Researcher: The target is a tail protein from a viral metagenome, possibly just one domain of it: MVKSVERRYGWETTSFRNKEGVLHNTRGPAIKTDYGGGQWDRTWYASGLRHRAGGPAEENSDGRQWWYTHGKLHRTDGPAVTFPEGNAVGHQFWIDGVPYTKEAFDLQAALMNLQIA

The starting antibody Fv, numbered sequentially along each chain, is: VH: DVQLQESGPSLVKPSQTLSLTCSVTGDYIGSPPWSWIRKFPGNRLEYMGYVVSKKNKYYNPSLKSRISITRDTSKNQYYLDLNSVTTEDTATYYCANFFLEYWGQGTLVTVSA VL: DIVLTQSPATLSVTPGNSVSLSCRASQSVGKYLHWYQQKSHESPRLLIKYASTLESGIPSRFSGSGSGTDFTLSINSVETEDFGMYFCQQDETENMTFGGGTKLEIK

This is the structural model for those sequences.
């Protein structure tokens, strides 16, 4: 509930914290920095843990996207870690903090995304 | 895990350009900023500068006419060029993220005739 | 440049005793003062950020205090693995600077 704005280096960082003093925002990123020149990054938190439903919990202006649920890298419908420019390491697949090969991910994600027979 | 590794020559002659590469794994180098630091004999540390983008950089004023920090996001690498070196530039060079939480192992560069 | 002056330059201690290391800034850096450990042939390791926040994975025997110009790193009950160099660093401005270091050595 507490908003803070900090200006250093010509950058502007906005943060939101709950009563316990940890990063928290249910309506948007809990921390974001504007570096100027069209460069920025944003991170979503719920009660001090990186978390965002339906989108990446870390993203930047260049298209870096990292998906977290309750503090753990997690995504069942695609790679939890993506790099915008075809990084040589490639995208990474994570479910509940556990890394997977593409092949193992496809099997595990299919099993986890089944809900009703 | 974020990992950084410096690479480049260990010996450079005076008046030449010192050129180093930082290779980053486990994170994307575009944003936030990525830094270069050096440690002289005698344990003195000097912050050299950072790069965010082509237009968004910082260089230590003591080095500004000689230093260039650049990046290649397709290789996930960023670079240090230090022109017109002297023996005073002999140091261990480190790459690090902006908040200096993750450091490379360091590479000793000796400037000697 | 903001000059960080660390004292003492060398501190000899018997394991099990507690120590305090000083860092004084030439002008206020607010809370933007950080502490690092560097052992021989290793890279610096962040211990304390923002004067007093313990970095994840750092033992609780380390603590930091101070604001403005006077800062202290405390090690309660020094262990043999704690010997090495300690540096303070400020990032109040992007012209970041480091202290000259304190060497912690076995007595």
């Amino acid at each position: 509930m507490v908003k803070s704005v900090e200006r250093r280096y010509g950058w502007e960082t906005t943060s939101f914290r709950n009563k316990e003093g940890v990063l928290h925002n249910t309506r948007g990123p809990a921390i974001k920095t504007d570096y100027g020149g069209g460069q920025w990054d944003r991170t979503w938190y719920a009660s001090g843990l990186r978390h965002r439903a339906g989108g990446p919990a870390e993203e930047n202006s260049d298209g870096r996207q990292w998906w977290y649920t309750h503090g753990k890298l997690h995504r069942t419908d695609g790679p939890a870690v993506t790099f915008p420019e075809g990084n040589a390491v490639g995208h990474q697949f994570w479910i509940d903090g556990v890394p997977y090969t593409k092949e193992a991910f496809d099997l595990q994600a299919a099993l986890m995304n089944l809900q009703i027979a | 895990d974020v990992q950084l590794q410096e690479s480049g020559p260990s010996l450079v002659k005076p008046s030449q350009t010192l050129s180093l590469t930082c290779s980053v794994t486990g994170d994307y180098i575009g944003s936030p900023p990525w830094s270069w630091i050096r440690k002289f004999p005698g344990n003195r540390l000097e912050y050299m500068g950072y790069v965010v983008s082509k237009k968004n950089k910082y260089y230590n004023p003591s080095l500004k006419s000689r230093i260039s920090i650049t990046r290649d996001t397709s290789k996930n690498q960023y670079y240090l060029d230090l022109n017109s070196v002297t023996t005073e530039d002999t140091a261990t060079y480190y790459c690090a993220n902006f908040f200096l939480e993750y450091w490379g192992q360091g590479t000793l560069v000796t400037v000697s005739a | 440049d903001i000059v960080l002056t660390q004292s003492p330059a060398t501190l000899s201690v018997t394991p099990g005793n507690s120590v305090s290391l000083s860092c004084r800034a030439s002008q206020s850096v607010g809370k933007y003062l950080h502490w690092y450990q560097q052992k021989s042939h290793e890279s610096p390791r962040l211990l304390i950020k923002y004067a007093s926040t313990l970095e994840s994975g750092i033992p609780s025997r380390f603590s930091g205090s101070g604001s403005g110009t006077d800062f202290t790193l405390s090690i309660n009950s020094v262990e043999t693995e704690d010997f090495g160099m300690y540096f303070c660093q400020q990032d109040e401005t992007e012209n970041m600077t480091f202290g000259g270091g304190t060497k912690l050595e076995i007595k």

Modeller: Nothing here is measured in an assay; every structure and every effect on binding is a model's prediction.

Researcher: VH Pro33, in CDR-H1, rests against target Trp11 and Tyr35. After p.Pro33Tyr, how well does the Fv bind?

Modeller: Less well, by prediction, so the starting design remains our reference, the best so far. The mutant has no reliable placement on the target. A compact proline may fit beside those aromatic rings where tyrosine cannot.

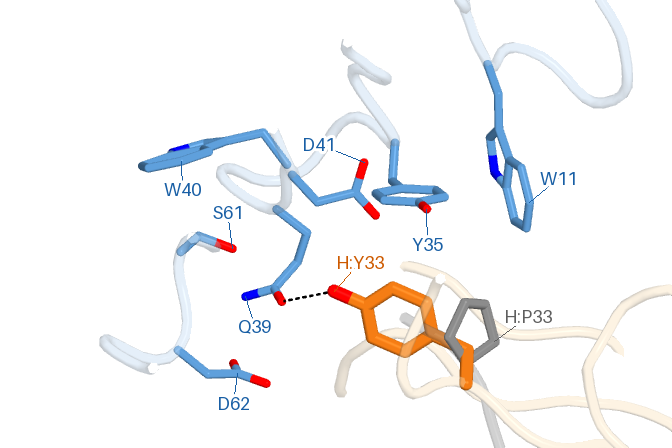
VH p.Pro33Tyr near target Trp11 and Tyr35, with the old side chain gray, the new one orange and target residues blue. The close-ups each come from a single predicted structure, whose polar contacts are dashed; the text goes by what most predictions agree on, which may be fewer bonds.

Researcher: VH Asp27 forms a salt bridge with target Arg64, while VH Tyr50 and Ser53 lie against target Trp11 and Gln39 respectively. True or false: VH p.Asp27Met/p.Tyr50Trp/p.Ser53Thr would outperform the reference.

Modeller: False, it is predicted to underperform. VH Trp50 and Thr53 keep the same partners, but VH Met27 finds no lasting contact. The lost charge pair is a likely cause, though the swaps aren't separated.

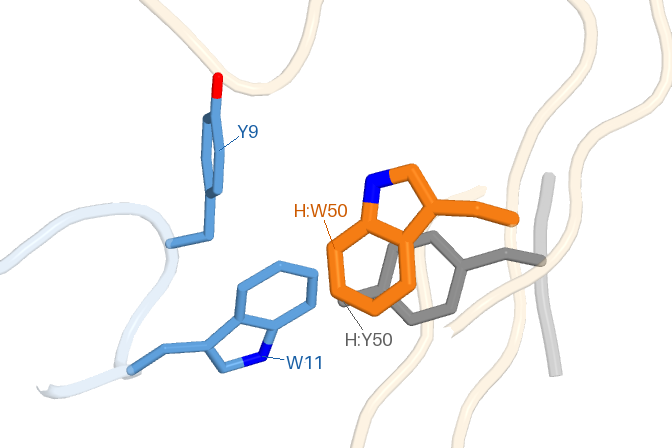
VH p.Tyr50Trp beside target Tyr9 and Trp11.

Researcher: VH Gly26 only grazes target Trp66. Briefly, p.Gly26Phe and binding?

Modeller: A predicted improvement, and the new reference. The phenylalanine merely brushes target Gln92, but hydrogen bonds appear nearby: from the backbones of VH Asp27 and Tyr28 to target Trp66 and Tyr68, and from VH Ser31 to target Asn60. Replacing a flexible glycine may reshape the loop.

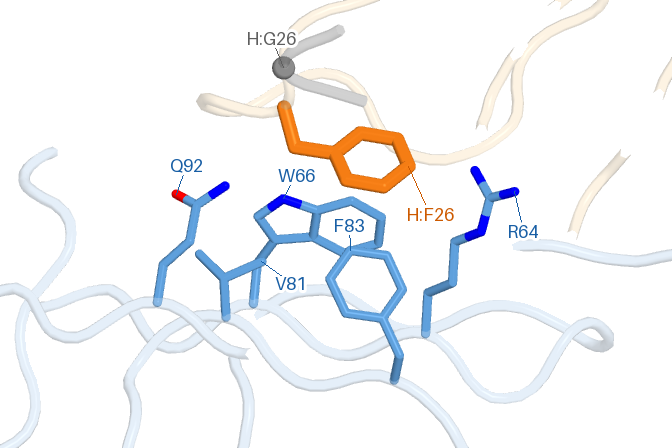
VH p.Gly26Phe with target Trp66, Phe83 and Gln92.

Researcher: VH Pro32 has only slight contact with target Tyr35 and Asp41. How does p.Pro32Lys fare?

Modeller: It probably binds about as well as before, and the reference stands. The lysine sits near target Arg64, another positive charge. The three hydrogen bonds just gained disappear, while VH Tyr28 settles against target Asp62, Arg64 and Phe83, so losses and gains may cancel.

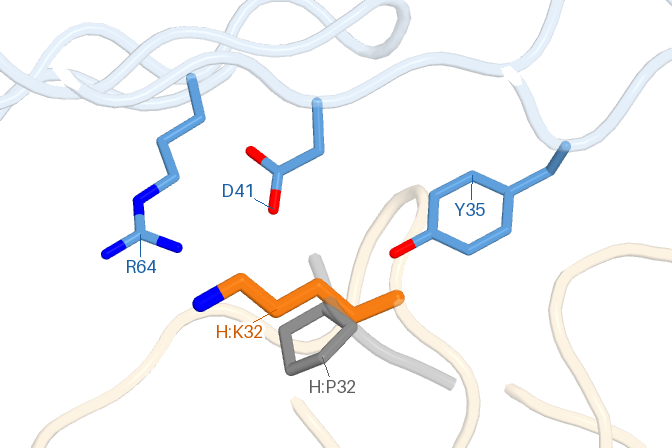
VH p.Pro32Lys with target Tyr35, Asp41 and Arg64.

Researcher: The backbones of VH Tyr28 and Gly30 hydrogen-bond to target Tyr68 and Glu58. VL Tyr32 bonds to target Glu6 and lies against it and Arg8. Would VH p.Tyr28Gly/p.Gly30Asn with VL p.Tyr32Leu beat the reference?

Modeller: No, it is expected to fall short. VH Asn30 bonds to target Glu58 and Asn60, but VH Gly28 makes only glancing contacts, and VL Leu32 keeps target Arg8 while losing Glu6. Removing two tyrosines plausibly costs more than the asparagine returns.

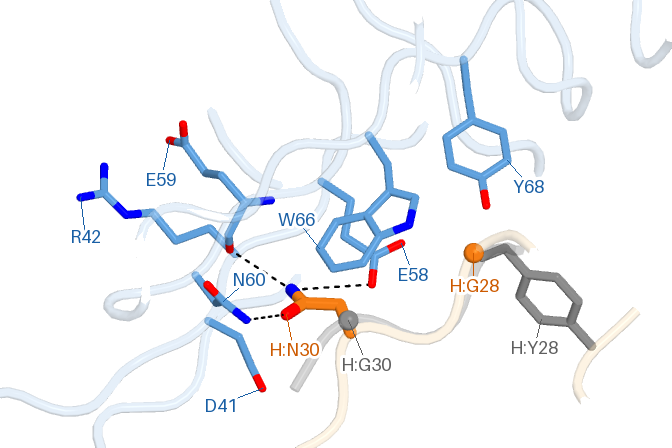
VH p.Tyr28Gly/p.Gly30Asn near target Glu58, Asn60, Trp66 and Tyr68.

Researcher: VH Phe26 brushes target Gln92, VH Ser31 bonds to target Asn60, and VH Asn56 bonds to the backbone of target Tyr35. What does VH p.Phe26Ser/p.Ser31Gly/p.Asn56His do to binding?

Modeller: Impairs it, in the model. VH His56 keeps the backbone bond and adds a bond and packing with target Trp11. However, VH Ser26 has no stable partner, and VH Gly31 loses the serine's bond. The CDR-H1 losses may outweigh the histidine's additions.

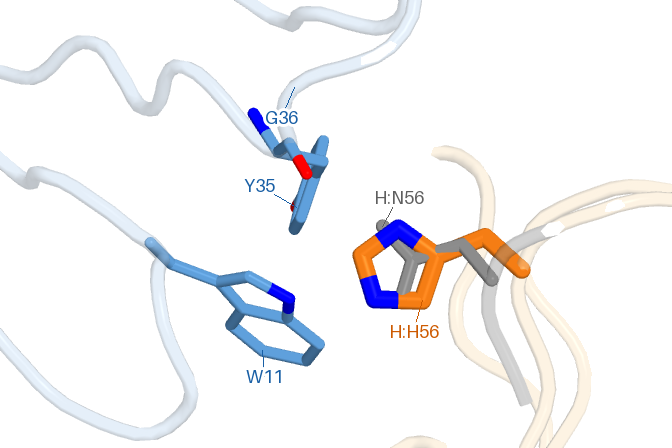
VH p.Asn56His with target Trp11, Tyr35 and Gly36.

Researcher: VH Pro32 skims target Tyr35 and Asp41, VH Phe98 in CDR-H3 presses on target Tyr9 and Trp11, and VL Glu94 also meets target Tyr9. How well does VH p.Pro32Lys/p.Phe98Val with VL p.Glu94Pro bind?

Modeller: Probably better, and all three swaps join the reference. VH Lys32 pairs with target Asp41, though still near Arg64. VH Val98 keeps target Trp11, VL Pro94 lies against target Tyr9, and VH Tyr28 gains contacts with target Asn60 and Asp62. Since the lysine alone tied, the gain presumably needs one or both of the others.

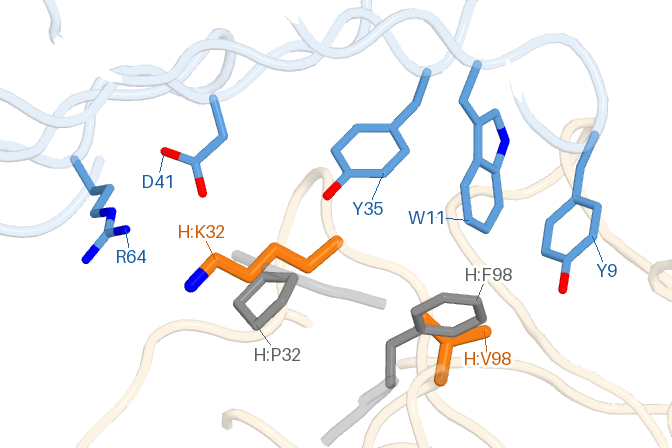
VH p.Pro32Lys/p.Phe98Val with target Tyr9, Trp11, Tyr35, Asp41 and Arg64.

Researcher: VH Ser31 now lightly contacts target residues including Gln39 and Asn60, VH Val52 rests on target Tyr35, and VL Glu92 grazes target Arg8 and Tyr9. True or false: VH p.Ser31Gly/p.Val52Phe with VL p.Glu92Tyr would outperform the reference.

Modeller: False, it is predicted to do far worse. No dependable pose emerges, so there are no contacts to explain it. Two new aromatic rings might crowd the interface, or the glycine might loosen its loop.

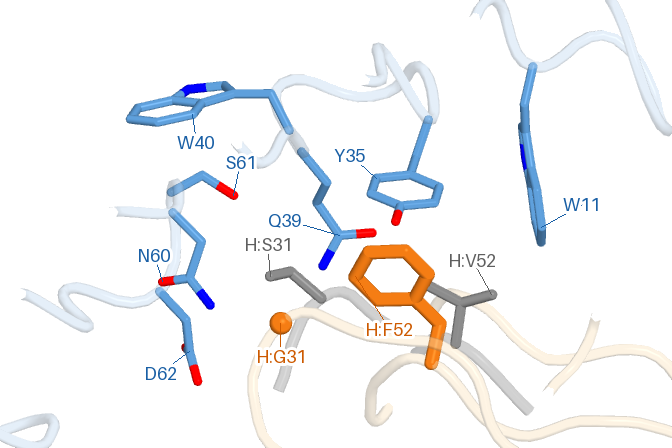
VH p.Ser31Gly/p.Val52Phe near target Trp11, Tyr35, Gln39 and Asn60.

Researcher: VH Asp27 still has its salt bridge to target Arg64. The effect of p.Asp27Thr alone?

Modeller: A large predicted loss. The threonine bonds to target Glu58 instead, and VH Tyr28 leaves target Phe83 and Pro84 for Trp66. A new salt bridge from VH Lys32 to target Glu58 doesn't rescue it. The aspartate's charge seems to hold the loop in position, which also fits the methionine mutant.

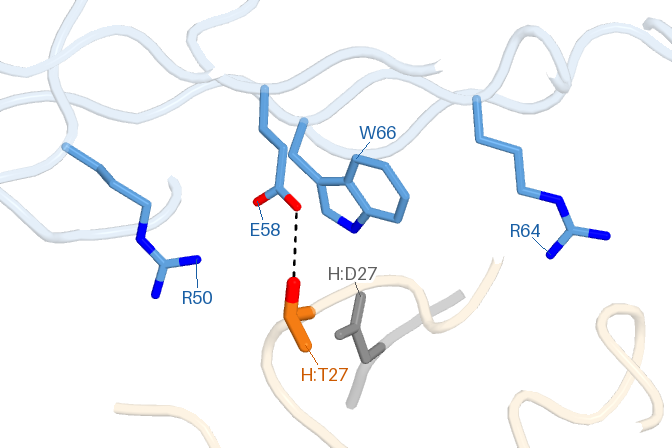
VH p.Asp27Thr with target Glu58, Arg64 and Trp66.

Researcher: VH Val52, in CDR-H2, sits against target Tyr35. How well does p.Val52Ile bind?

Modeller: Probably better than before, and it becomes the reference. Isoleucine reaches target Trp11 and Gln39 as well as Tyr35, and VH Asn56 gains a bond to the backbone of target Gly36. One extra carbon appears to fill spare room. The gain comes despite VH Lys32 losing its bridge to target Asp41.

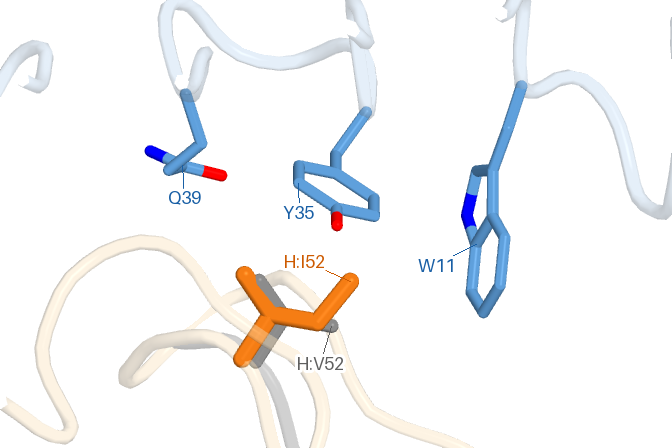
VH p.Val52Ile with target Trp11, Tyr35 and Gln39.

Researcher: VL Tyr32, in CDR-L1, hydrogen-bonds to target Glu6 and leans on Arg8. Would p.Tyr32Pro outperform the reference?

Modeller: No, the prediction is much weaker binding. Proline holds no consistent contact, and VL Asp91 loses its backbone bond to target Arg8, which now meets VH Phe99 and VL Tyr50. The tyrosine's ring and hydroxyl probably organize this patch, and proline may also distort the loop.

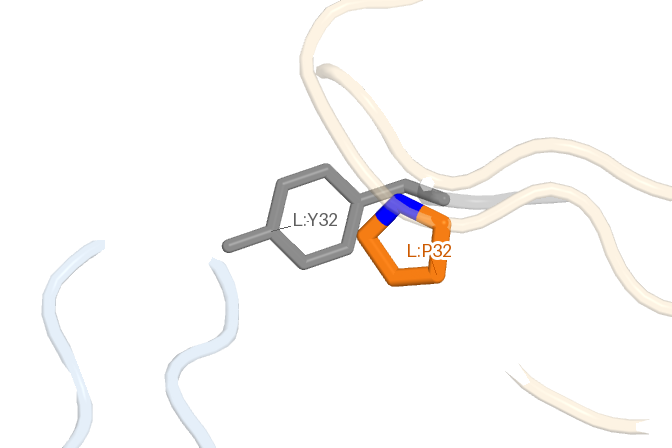
VL p.Tyr32Pro, with the old binder laid onto the new pose and no target residue near enough to draw.

Researcher: VH Val98 contacts target Trp11. Briefly, p.Val98Gly and binding?

Modeller: A predicted decline. Glycine has no side chain to meet the tryptophan. VH Phe99 takes up contact with it, and VH Lys32 regains target Asp41, but VH Asn56 loses target Gly36. Position 98 seems to need some nonpolar bulk.

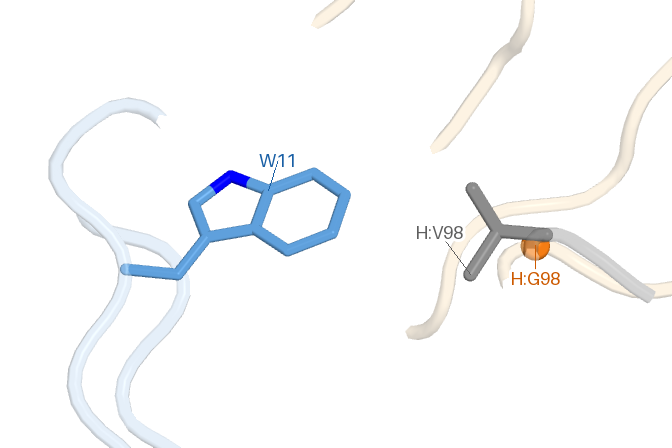
VH p.Val98Gly beside target Trp11.

Researcher: VH Ser53 hydrogen-bonds to target Gln39. VL Met96 rests on target Tyr9, which VL Glu92 just reaches. How does VH p.Ser53Gln with VL p.Glu92Trp/p.Met96Tyr fare?

Modeller: It probably binds far less well. The model cannot place it with confidence, leaving the cause open. All three side chains grow, so crowding is plausible.

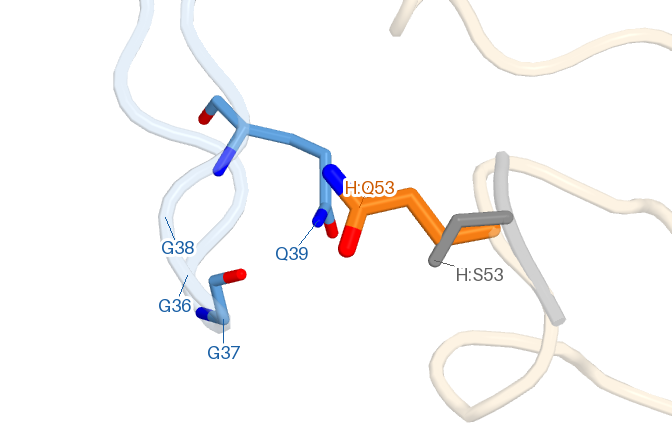
VH p.Ser53Gln, laid onto the reference's pose, beside target Gly36, Gly37, Gly38 and Gln39.

Researcher: VH Ser31 now nestles against target Gln39 and Asn60 and bonds to Ser61 and Asp62. True or false: p.Ser31Met would beat the reference.

Modeller: False, it is expected to trail by a wide margin. Methionine touches target Gln39, Asn60 and Asp62 but makes neither hydrogen bond, and VH Tyr28, Ile52 and Asn56 each lose a contact. This polar niche apparently suits a small hydroxyl, while a long, greasy chain displaces its neighbours.

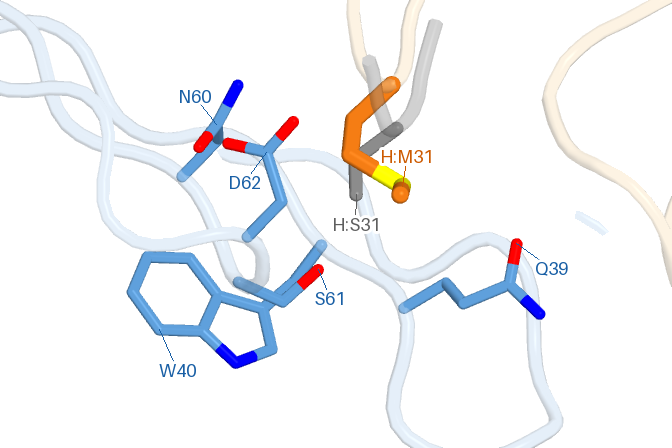
VH p.Ser31Met among target Gln39, Asn60, Ser61 and Asp62.

Researcher: VH Ser31 has those same partners, and VL Tyr32 holds target Glu6 and Arg8. VL Asp91 forms a salt bridge with target Arg8, and its backbone bonds to Arg8 and Tyr9. What does VH p.Ser31Gln with VL p.Tyr32Ala/p.Asp91Tyr do?

Modeller: It sharply impairs predicted binding, leaving no trustworthy pose. Two of these positions have already proved sensitive in single swaps, and the third loses its charge, so any of them could contribute.

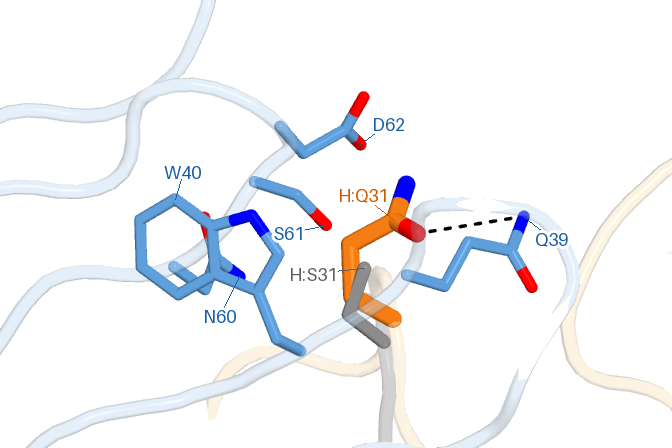
VH p.Ser31Gln among target Gln39, Asn60, Ser61 and Asp62.

Researcher: VH Phe26 skims target Trp66, VH Val98 meets target Trp11, and VL Met96 meets target Tyr9. How well does VH p.Phe26Gly/p.Val98Phe with VL p.Met96Phe bind?

Modeller: Probably less well. Both new phenylalanines lie against target Tyr9, with VH Phe98 also on Trp11. VH Gly26 makes no lasting contact, and VH Tyr28 loses its packing with target Asn60 and its bond to Asp62. Undoing the earlier gain at position 26 may contribute, as may the added bulk.

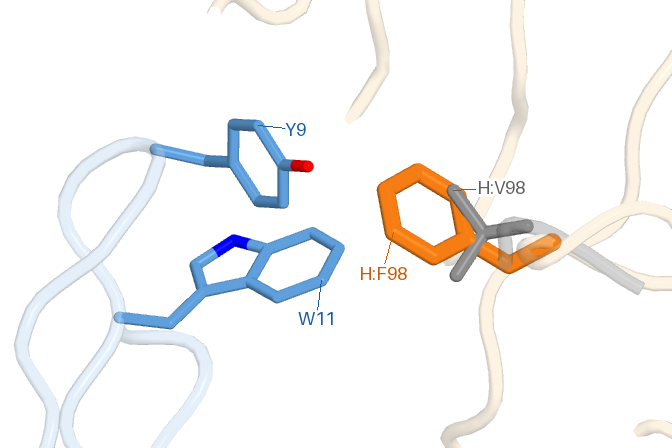
VH p.Val98Phe, from the triple mutant, with target Tyr9 and Trp11.

Researcher: Take VH p.Val98Phe alone, replacing the valine against target Trp11. Would it outperform the reference?

Modeller: No, it is predicted to underperform. The ring reaches both target Tyr9 and Trp11, but VL Met96 loses target Tyr9. VH Ser31 adds backbone bonds with target Asp62, while VH Tyr28 loses its bond there. With glycine also worse, valine looks like the best-fitting size tried: enough to pack without displacing neighbours.

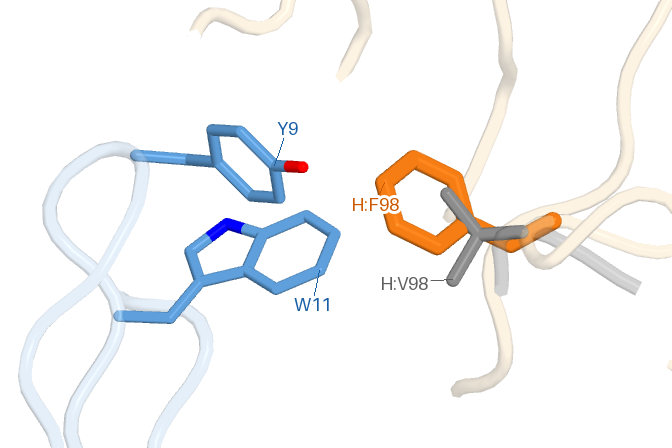
VH p.Val98Phe alone, with target Tyr9 and Trp11.

Researcher: Which design comes out best overall?

Modeller: The one carrying VH p.Gly26Phe/p.Pro32Lys/p.Val52Ile/p.Phe98Val and VL p.Glu94Pro. It is predicted to bind far better than the start, though its modelled interface is only moderately confident.

Its sequence is: VH: DVQLQESGPSLVKPSQTLSLTCSVTFDYIGSKPWSWIRKFPGNRLEYMGYVISKKNKYYNPSLKSRISITRDTSKNQYYLDLNSVTTEDTATYYCANVFLEYWGQGTLVTVSA VL: DIVLTQSPATLSVTPGNSVSLSCRASQSVGKYLHWYQQKSHESPRLLIKYASTLESGIPSRFSGSGSGTDFTLSINSVETEDFGMYFCQQDETPNMTFGGGTKLEIK

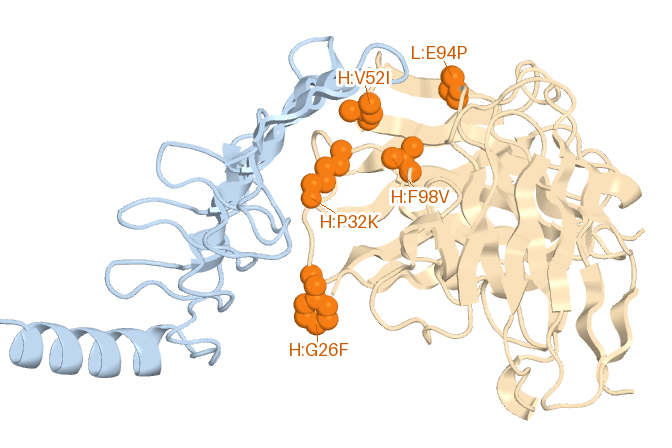
The whole final complex, with the target pale blue, the binder pale orange and side chains that differ from the start as orange spheres.

Researcher: So what does this target want from a binder?

Modeller: Around target Trp11 and Tyr35, the predictions favor modest nonpolar side chains: VH Pro33, Ile52 and Val98, alongside VH Tyr50. Around target Asn60 to Arg64, they favor an acid at VH 27 and a small hydroxyl at VH 31, with VH Tyr28 lying across the patch and framework VH Arg71 pairing with target Asp62. Phenylalanine at VH 26 seems to help indirectly. At target Glu6, Arg8 and Tyr9, they favor VL Tyr32, with VL Asp91 supplying a counter-charge and VL Pro94 and Met96 packing, though those three are never varied alone.

They argue against a long side chain at VH 31, aromatics at VH 33 or 98, glycine at VH 98, and giving up VH Asp27 or VL Tyr32. An added contact is of little use when it costs the neighbouring residues theirs.